The starting design was an 88-residue helical minibinder, and its position on the target could not be predicted with confidence. The target was the UPF0235 protein CFU_3872 from Burkholderiales, or possibly one domain of it. All structures and rankings described here were computed, and none rests on a measured affinity.

Target sequence: MNQNAGVAWCSDIAGGVRLALQVTPNAKKSQIVGPLENVLKLRLQAQPIEGKANEALVRYLAELLDVPRSQVVITHGLANRRKIVEALGPSLKAEAVMRSLLALAQ

Starting design: DEEEDEEEEREYAPLFKSERSRELFRRGLRVRRKVKNAFVAALEDLRKYIEAAGGSEEAKESLELAEERFSQAQGRFILALIRFAAAQ

Each variant was made from, and compared with, the best design so far, called the template. Residues belong to the binder unless identified as the target's.

## Variant 1: R76H

Histidine replaced R76 in helix 3, which had no assignable partners in the starting design. The ranking was essentially unchanged, and the template stayed as it was. The variant's placement was also uncertain, so no contacts could be compared.

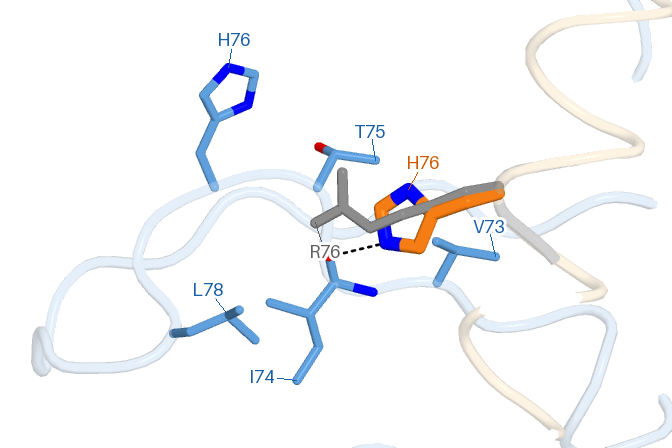
R76H, with the old side chain in gray, the new one in orange and target V73, I74, T75, H76 and L78 in blue. In every panel, a dashed line is a polar contact in that particular model; only those that persist from model to model count as bonds in the text.

## Variant 2: R76Q and L79V

Two helix 3 residues, neither with a reliable contact, changed together: R76 to neutral glutamine and L79 to the shorter valine. The variant ranked lower and was dropped. It had no dependable pose, and the cost could not be assigned to either mutation.

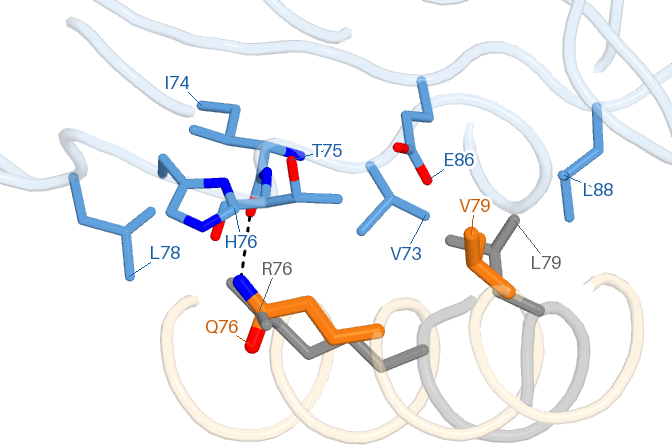
R76Q and L79V, shown with target residues including V73, I74, T75, E86 and L88.

## Variant 3: L15E

In helix 1, L15, whose partners were undefined, became glutamate. This mutation was expected to hurt, and leucine was retained. The binding mode remained unresolved, although placing a charge at a position suited to a nonpolar group was one plausible cause.

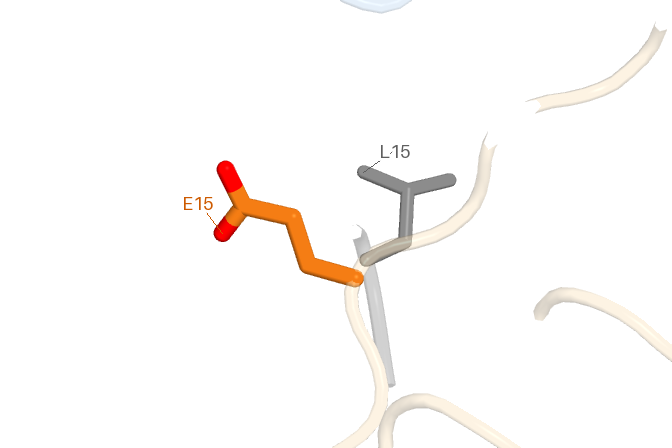
L15E, with the old binder laid onto the new pose and no target residue near enough to draw.

## Variant 4: S71Q

The small hydroxyl side chain of S71 in helix 3, not yet placed against the target, gave way to a longer amide. Weaker binding was predicted, so the template was unchanged. The modelled complex was too uncertain to explain why.

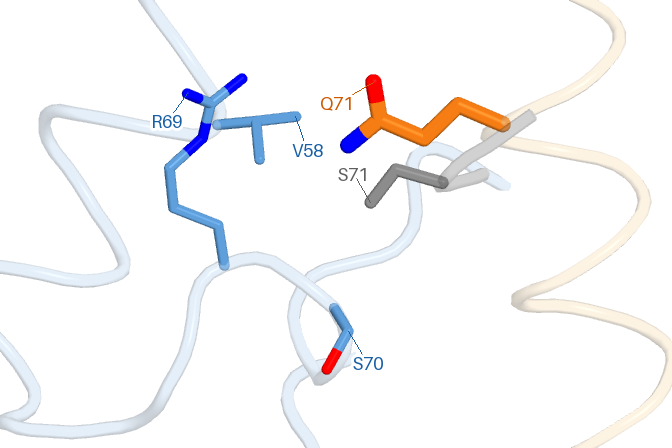
S71Q alongside target V58, R69 and S70.

## Variant 5: E68K

This mutation reversed the charge of E68, another helix 3 residue without established contacts. The variant ranked below the starting design and was set aside. Lysine produced no settled pose, suggesting that a positive charge was not what this position lacked.

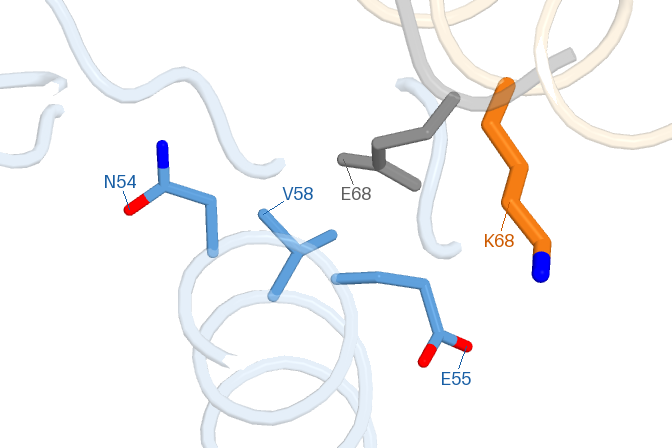
E68K with target N54, E55 and V58.

## Variant 6: E68F

The same glutamate, still without defined partners, was exchanged for phenylalanine. This variant was predicted to bind far more tightly and became the template. The binder now adopted a confident pose, with F68 resting against N54, E55 and V58 in a target helix.

The ring probably anchored the binder by covering target V58 and the nonpolar portions of its neighbors. Glutamate and lysine would each pay to shed water from a charged group there, consistent with both ranking far below phenylalanine.

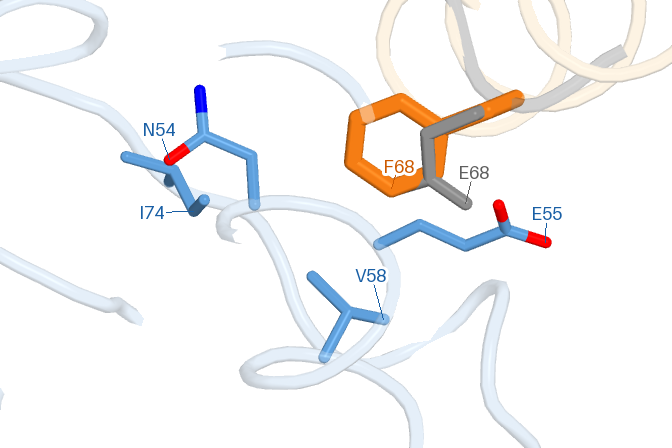
E68F with target N54, E55, V58 and I74.

## Variant 7: R83V

Valine replaced R83 in helix 3, which had formed a salt bridge with target E86 while lying near the like charge of target R18. The change was expected to reduce affinity and was not kept. V83 made no consistent target contact, and R76 lost its packing against target T75. The salt bridge apparently outweighed any repulsion from the nearby target arginine.

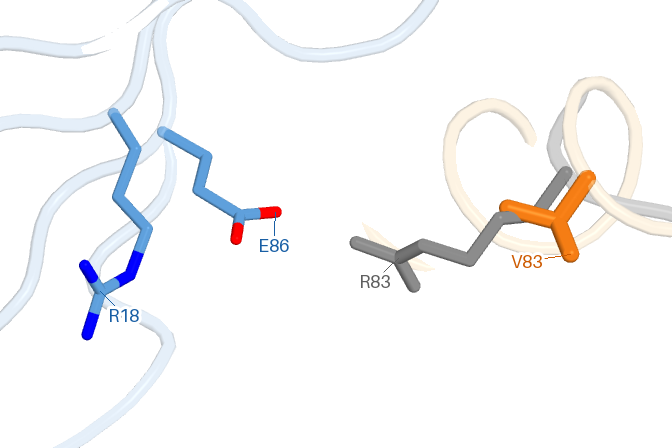
R83V with target R18 and E86.

## Variant 8: Y12N and L79Q

Y12 in helix 1 had lain against target loop residues G15 and P90, and L79 in helix 3 against target strand residues V73, E86 and L88. They became asparagine and glutamine, respectively. The pair ranked far lower and was discarded.

N12 touched only target P90. Q79 still met target V73 and L88 and hydrogen-bonded to target E86, while R76 lost its packing and backbone hydrogen bond with target T75. Reduced nonpolar coverage probably cost more than the new hydrogen bond returned, though neither mutation was tested alone.

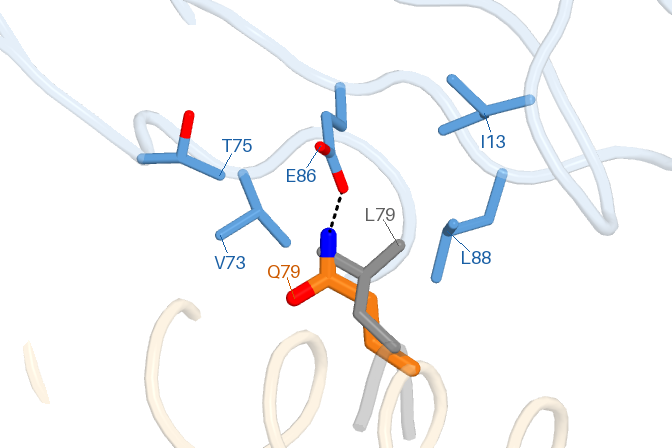
L79Q with target I13, V73, T75, E86 and L88.

## Variant 9: E61R

E61 in helix 3, which formed a salt bridge with target K52, was changed to arginine. Predicted binding hardly moved, and the template kept glutamate. R61 put a positive charge near the same lysine without evident penalty, so this pairing probably contributed little, perhaps because water screened it.

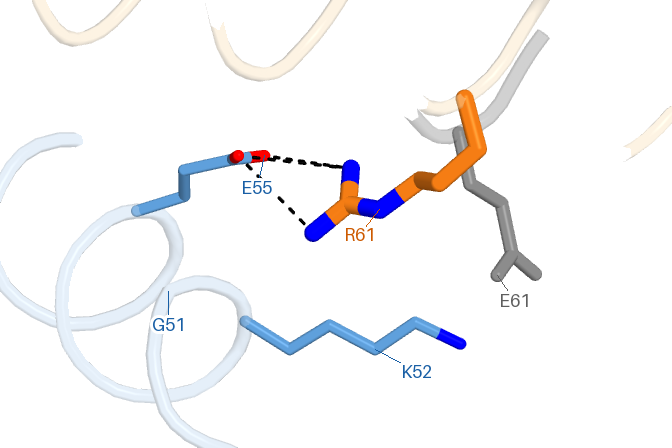
E61R beside target G51, K52 and E55.

## Variant 10: Y12F

This mutation removed the hydroxyl from Y12, which contacted target G15 and P90. The variant ranked level with the template and was not adopted. F12 lay against target G15, L88, G89 and P90, and L15 gained contact with target G15. The aromatic ring seemed sufficient in this template, and the additional contacts brought no clear advantage.

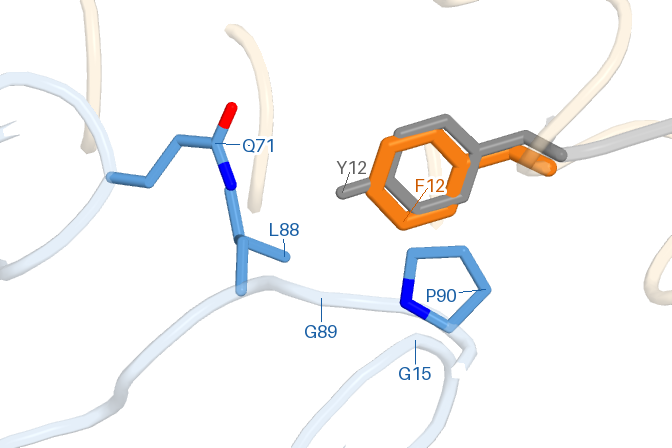
Y12F with target G15, Q71, L88, G89 and P90.

## Variant 11: Q72R

Arginine replaced Q72 in helix 3, whose side chain hydrogen-bonded to the backbone of target strand residues V72 and I74. The variant was predicted to bind far more weakly, and glutamine stayed. The binder could no longer be placed reliably. A glutamine amide both donates and accepts hydrogen bonds, which suits an exposed strand edge; arginine is longer and only donates, so it probably could not reproduce that fit.

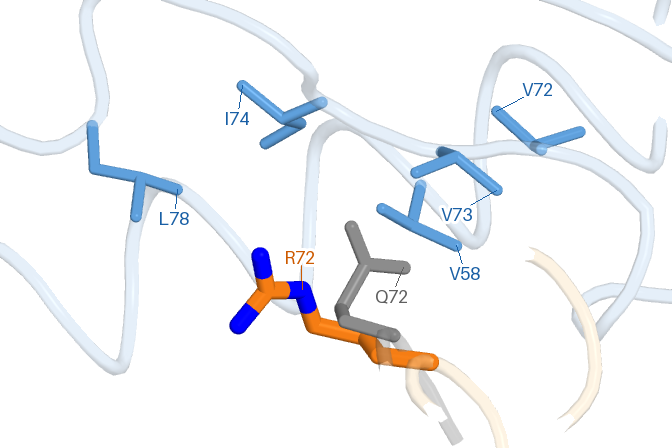
Q72R with target V58, V72, V73, I74 and L78.

## Variant 12: I78L

I78 in helix 3, which rested on target L88, became its isomer leucine. The mutation was expected to enhance affinity and joined E68F in the template. L78 reached target Q71 as well as L88. Elsewhere, G75 gained a backbone-to-backbone hydrogen bond with target S70 and I82 met target L88, while R76 lost its hydrogen bond and packing with target T75.

Moving the side-chain branch farther from the backbone may have let helix 3 settle more favorably. The contacts with target T75 appeared dispensable.

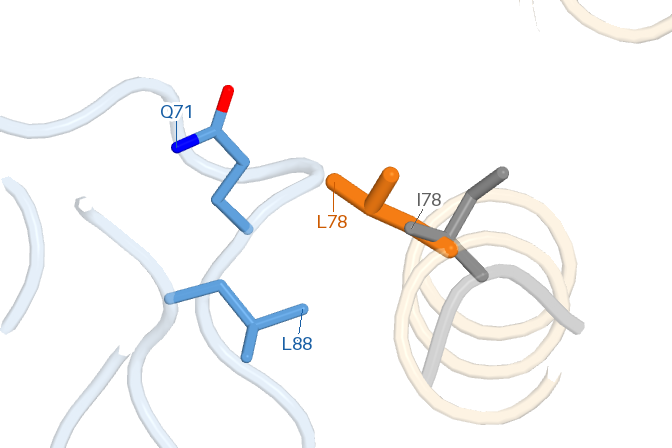
I78L with target Q71 and L88.

## Variant 13: L43A

L43 in helix 2 had no persistent contact with the target and was shortened to alanine. The effect on the ranking was negligible, leaving the template unchanged. A43 did not engage the target either, which probably explained the tolerance.

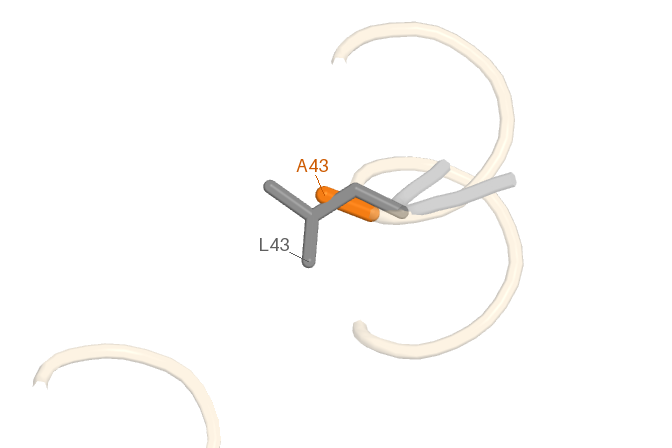
L43A, with no target residue close enough to be shown.

## Variant 14: Q72E and L79M

Glutamate replaced Q72, the partner of the target V72 and I74 backbone, and methionine replaced L79, which touched target V73, E86 and L88. Together they were expected to reduce affinity greatly, and neither was carried forward.

E72 only grazed the target's V73 and L78, while M79 retained target V73 and L88. Charged glutamate has glutamine's shape but lacks its hydrogen-bond donor, which offered a likely explanation, although a contribution from L79M could not be excluded.

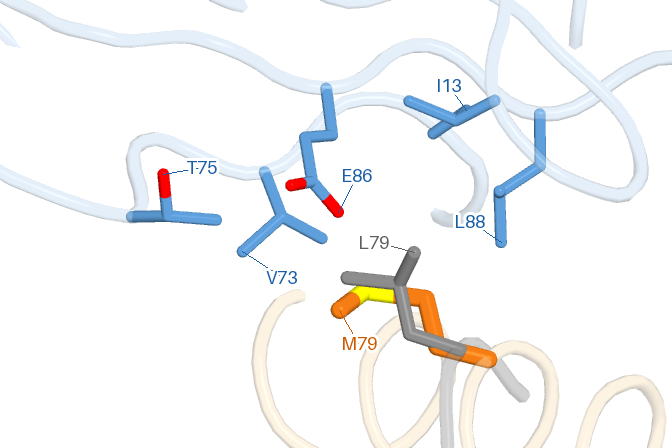
L79M with target I13, V73, T75, E86 and L88.

## Variant 15: Q72I

Q72 was next mutated alone, exchanging the amide that bonded to the target strand for nonpolar isoleucine. This variant ranked far below the template and was dropped. Its pose was uncertain. As with arginine and glutamate, the simplest inference was that the side chain could not match the donor and acceptor groups of the target backbone.

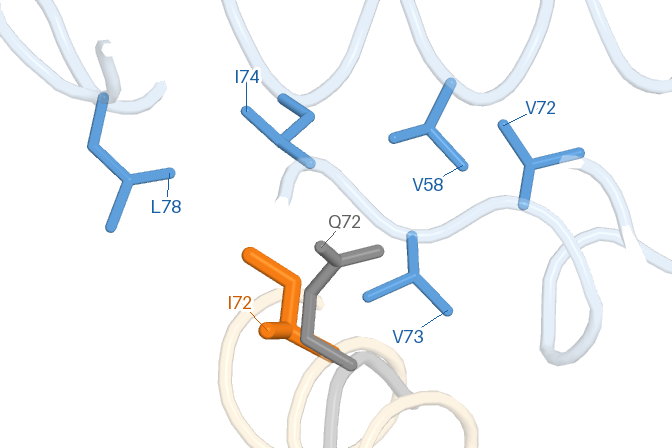
Q72I with target V58, V72, V73, I74 and L78.

## Variant 16: G75E and R76H

In helix 3, G75 shared a main-chain hydrogen bond with target S70, while R76 lay across target V73 and hydrogen-bonded to the backbone of target I74. They became glutamate and histidine, respectively. Much weaker binding was predicted, and the template was retained.

No reliable pose remained. Glutamate may have obstructed the close approach that glycine allowed. However, R76H had been neutral only in a design that already lacked a defined pose, so either mutation could have been responsible.

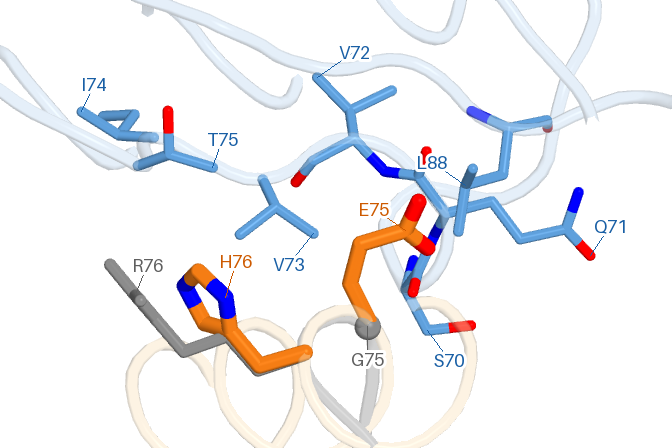
G75E and R76H, with the variant laid onto the earlier design's pose, beside target S70 through T75 and L88.

## Variant 17: S71Q

S71Q was tried again in the current template, where the serine only brushed target loop residues R69 and S70. This time it was expected neither to help nor to hurt, and serine remained. Q71 packed against target S70, apparently to little effect. The contrast with variant 4 suggested that a mutation's cost depended on the surrounding design.

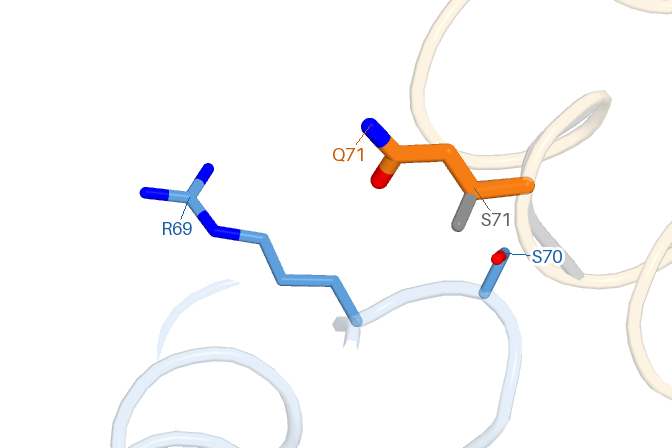
S71Q with target R69 and S70.

## Variant 18: E8L and Y49R

Leucine replaced E8 in helix 1, which made glancing contact with target Q71, and arginine replaced Y49 in helix 2, which had no steady target partner. The variant ranked higher, and both mutations entered the template.

L8 still only skimmed target Q71, and R49 found no lasting contact. Elsewhere, Y12 gained a hydrogen bond to the backbone of target G15, and L15 came to rest on target A14. A small adjustment of helix 1 was plausible, but the mutated residues' own contacts did not explain the gain, and neither could be credited separately.

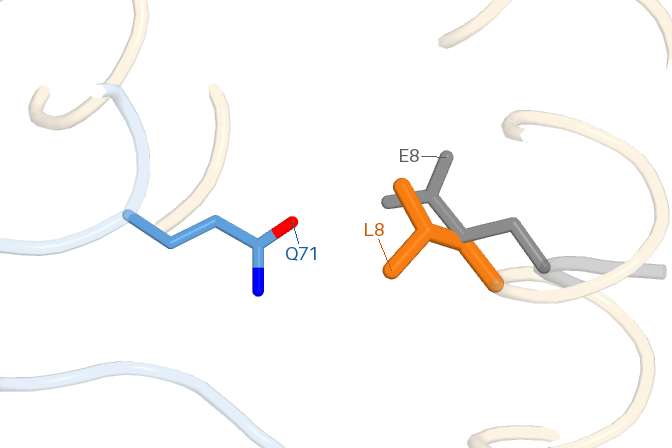
E8L with target Q71.

## Variant 19: E11F

E11 in helix 1, which lay against target P90, was changed to phenylalanine. The mutation was expected to hurt considerably and was not retained. F11 still contacted target P90, but L15 and I82 both lost contact with target A14. The bulkier ring may have shifted the binder away from that loop.

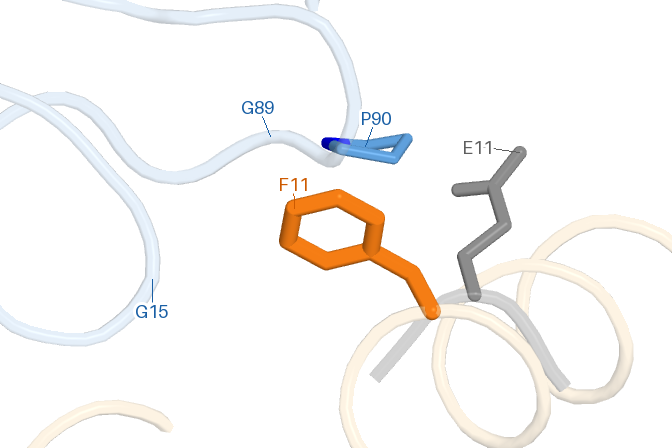
E11F with target G15, G89 and P90.

## The final design and its interface

The best design overall was variant 18, carrying E8L, Y49R, E68F and I78L. It ranked far above the starting design and had a confidently predicted interface.

Final design: DEEEDEELEREYAPLFKSERSRELFRRGLRVRRKVKNAFVAALEDLRKRIEAAGGSEEAKESLELAEFRFSQAQGRFLLALIRFAAAQ

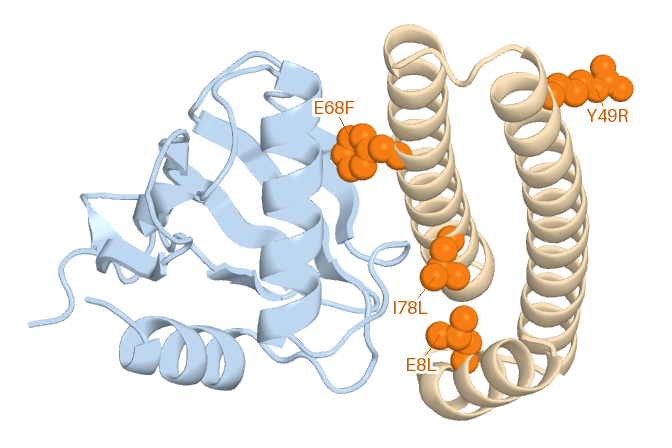
The whole final complex, with the target in pale blue, the binder in pale orange and side chains that differ from the start as orange spheres.

The predictions favored a binder whose helix 3 combined nonpolar packing with hydrogen bonds to the target backbone. Position 68 did best with an aromatic ring against target N54, E55 and V58, and position 72 with a glutamine amide facing the backbone of target V72 and I74. Glycine at 75 probably allowed the close approach to target S70. Aliphatic residues at 78, 79 and 82 gathered around target L88, with leucine preferred over isoleucine at 78. R76 engaged target V73 and I74, and R83 supplied a salt bridge to target E86. From helix 1, E11, an aromatic residue at 12 and L15 covered the target loops around A14, G15 and P90.

The predictions disfavored a charge at 68, glutamate at 15, valine at 83, phenylalanine at 11 and every tested replacement of Q72. They also argued against polar amides at 12 and 79 together, and against G75E combined with R76H. Overall, they favored keeping the glutamine on the target's strand edge and flanking it with nonpolar side chains of the appropriate size and shape.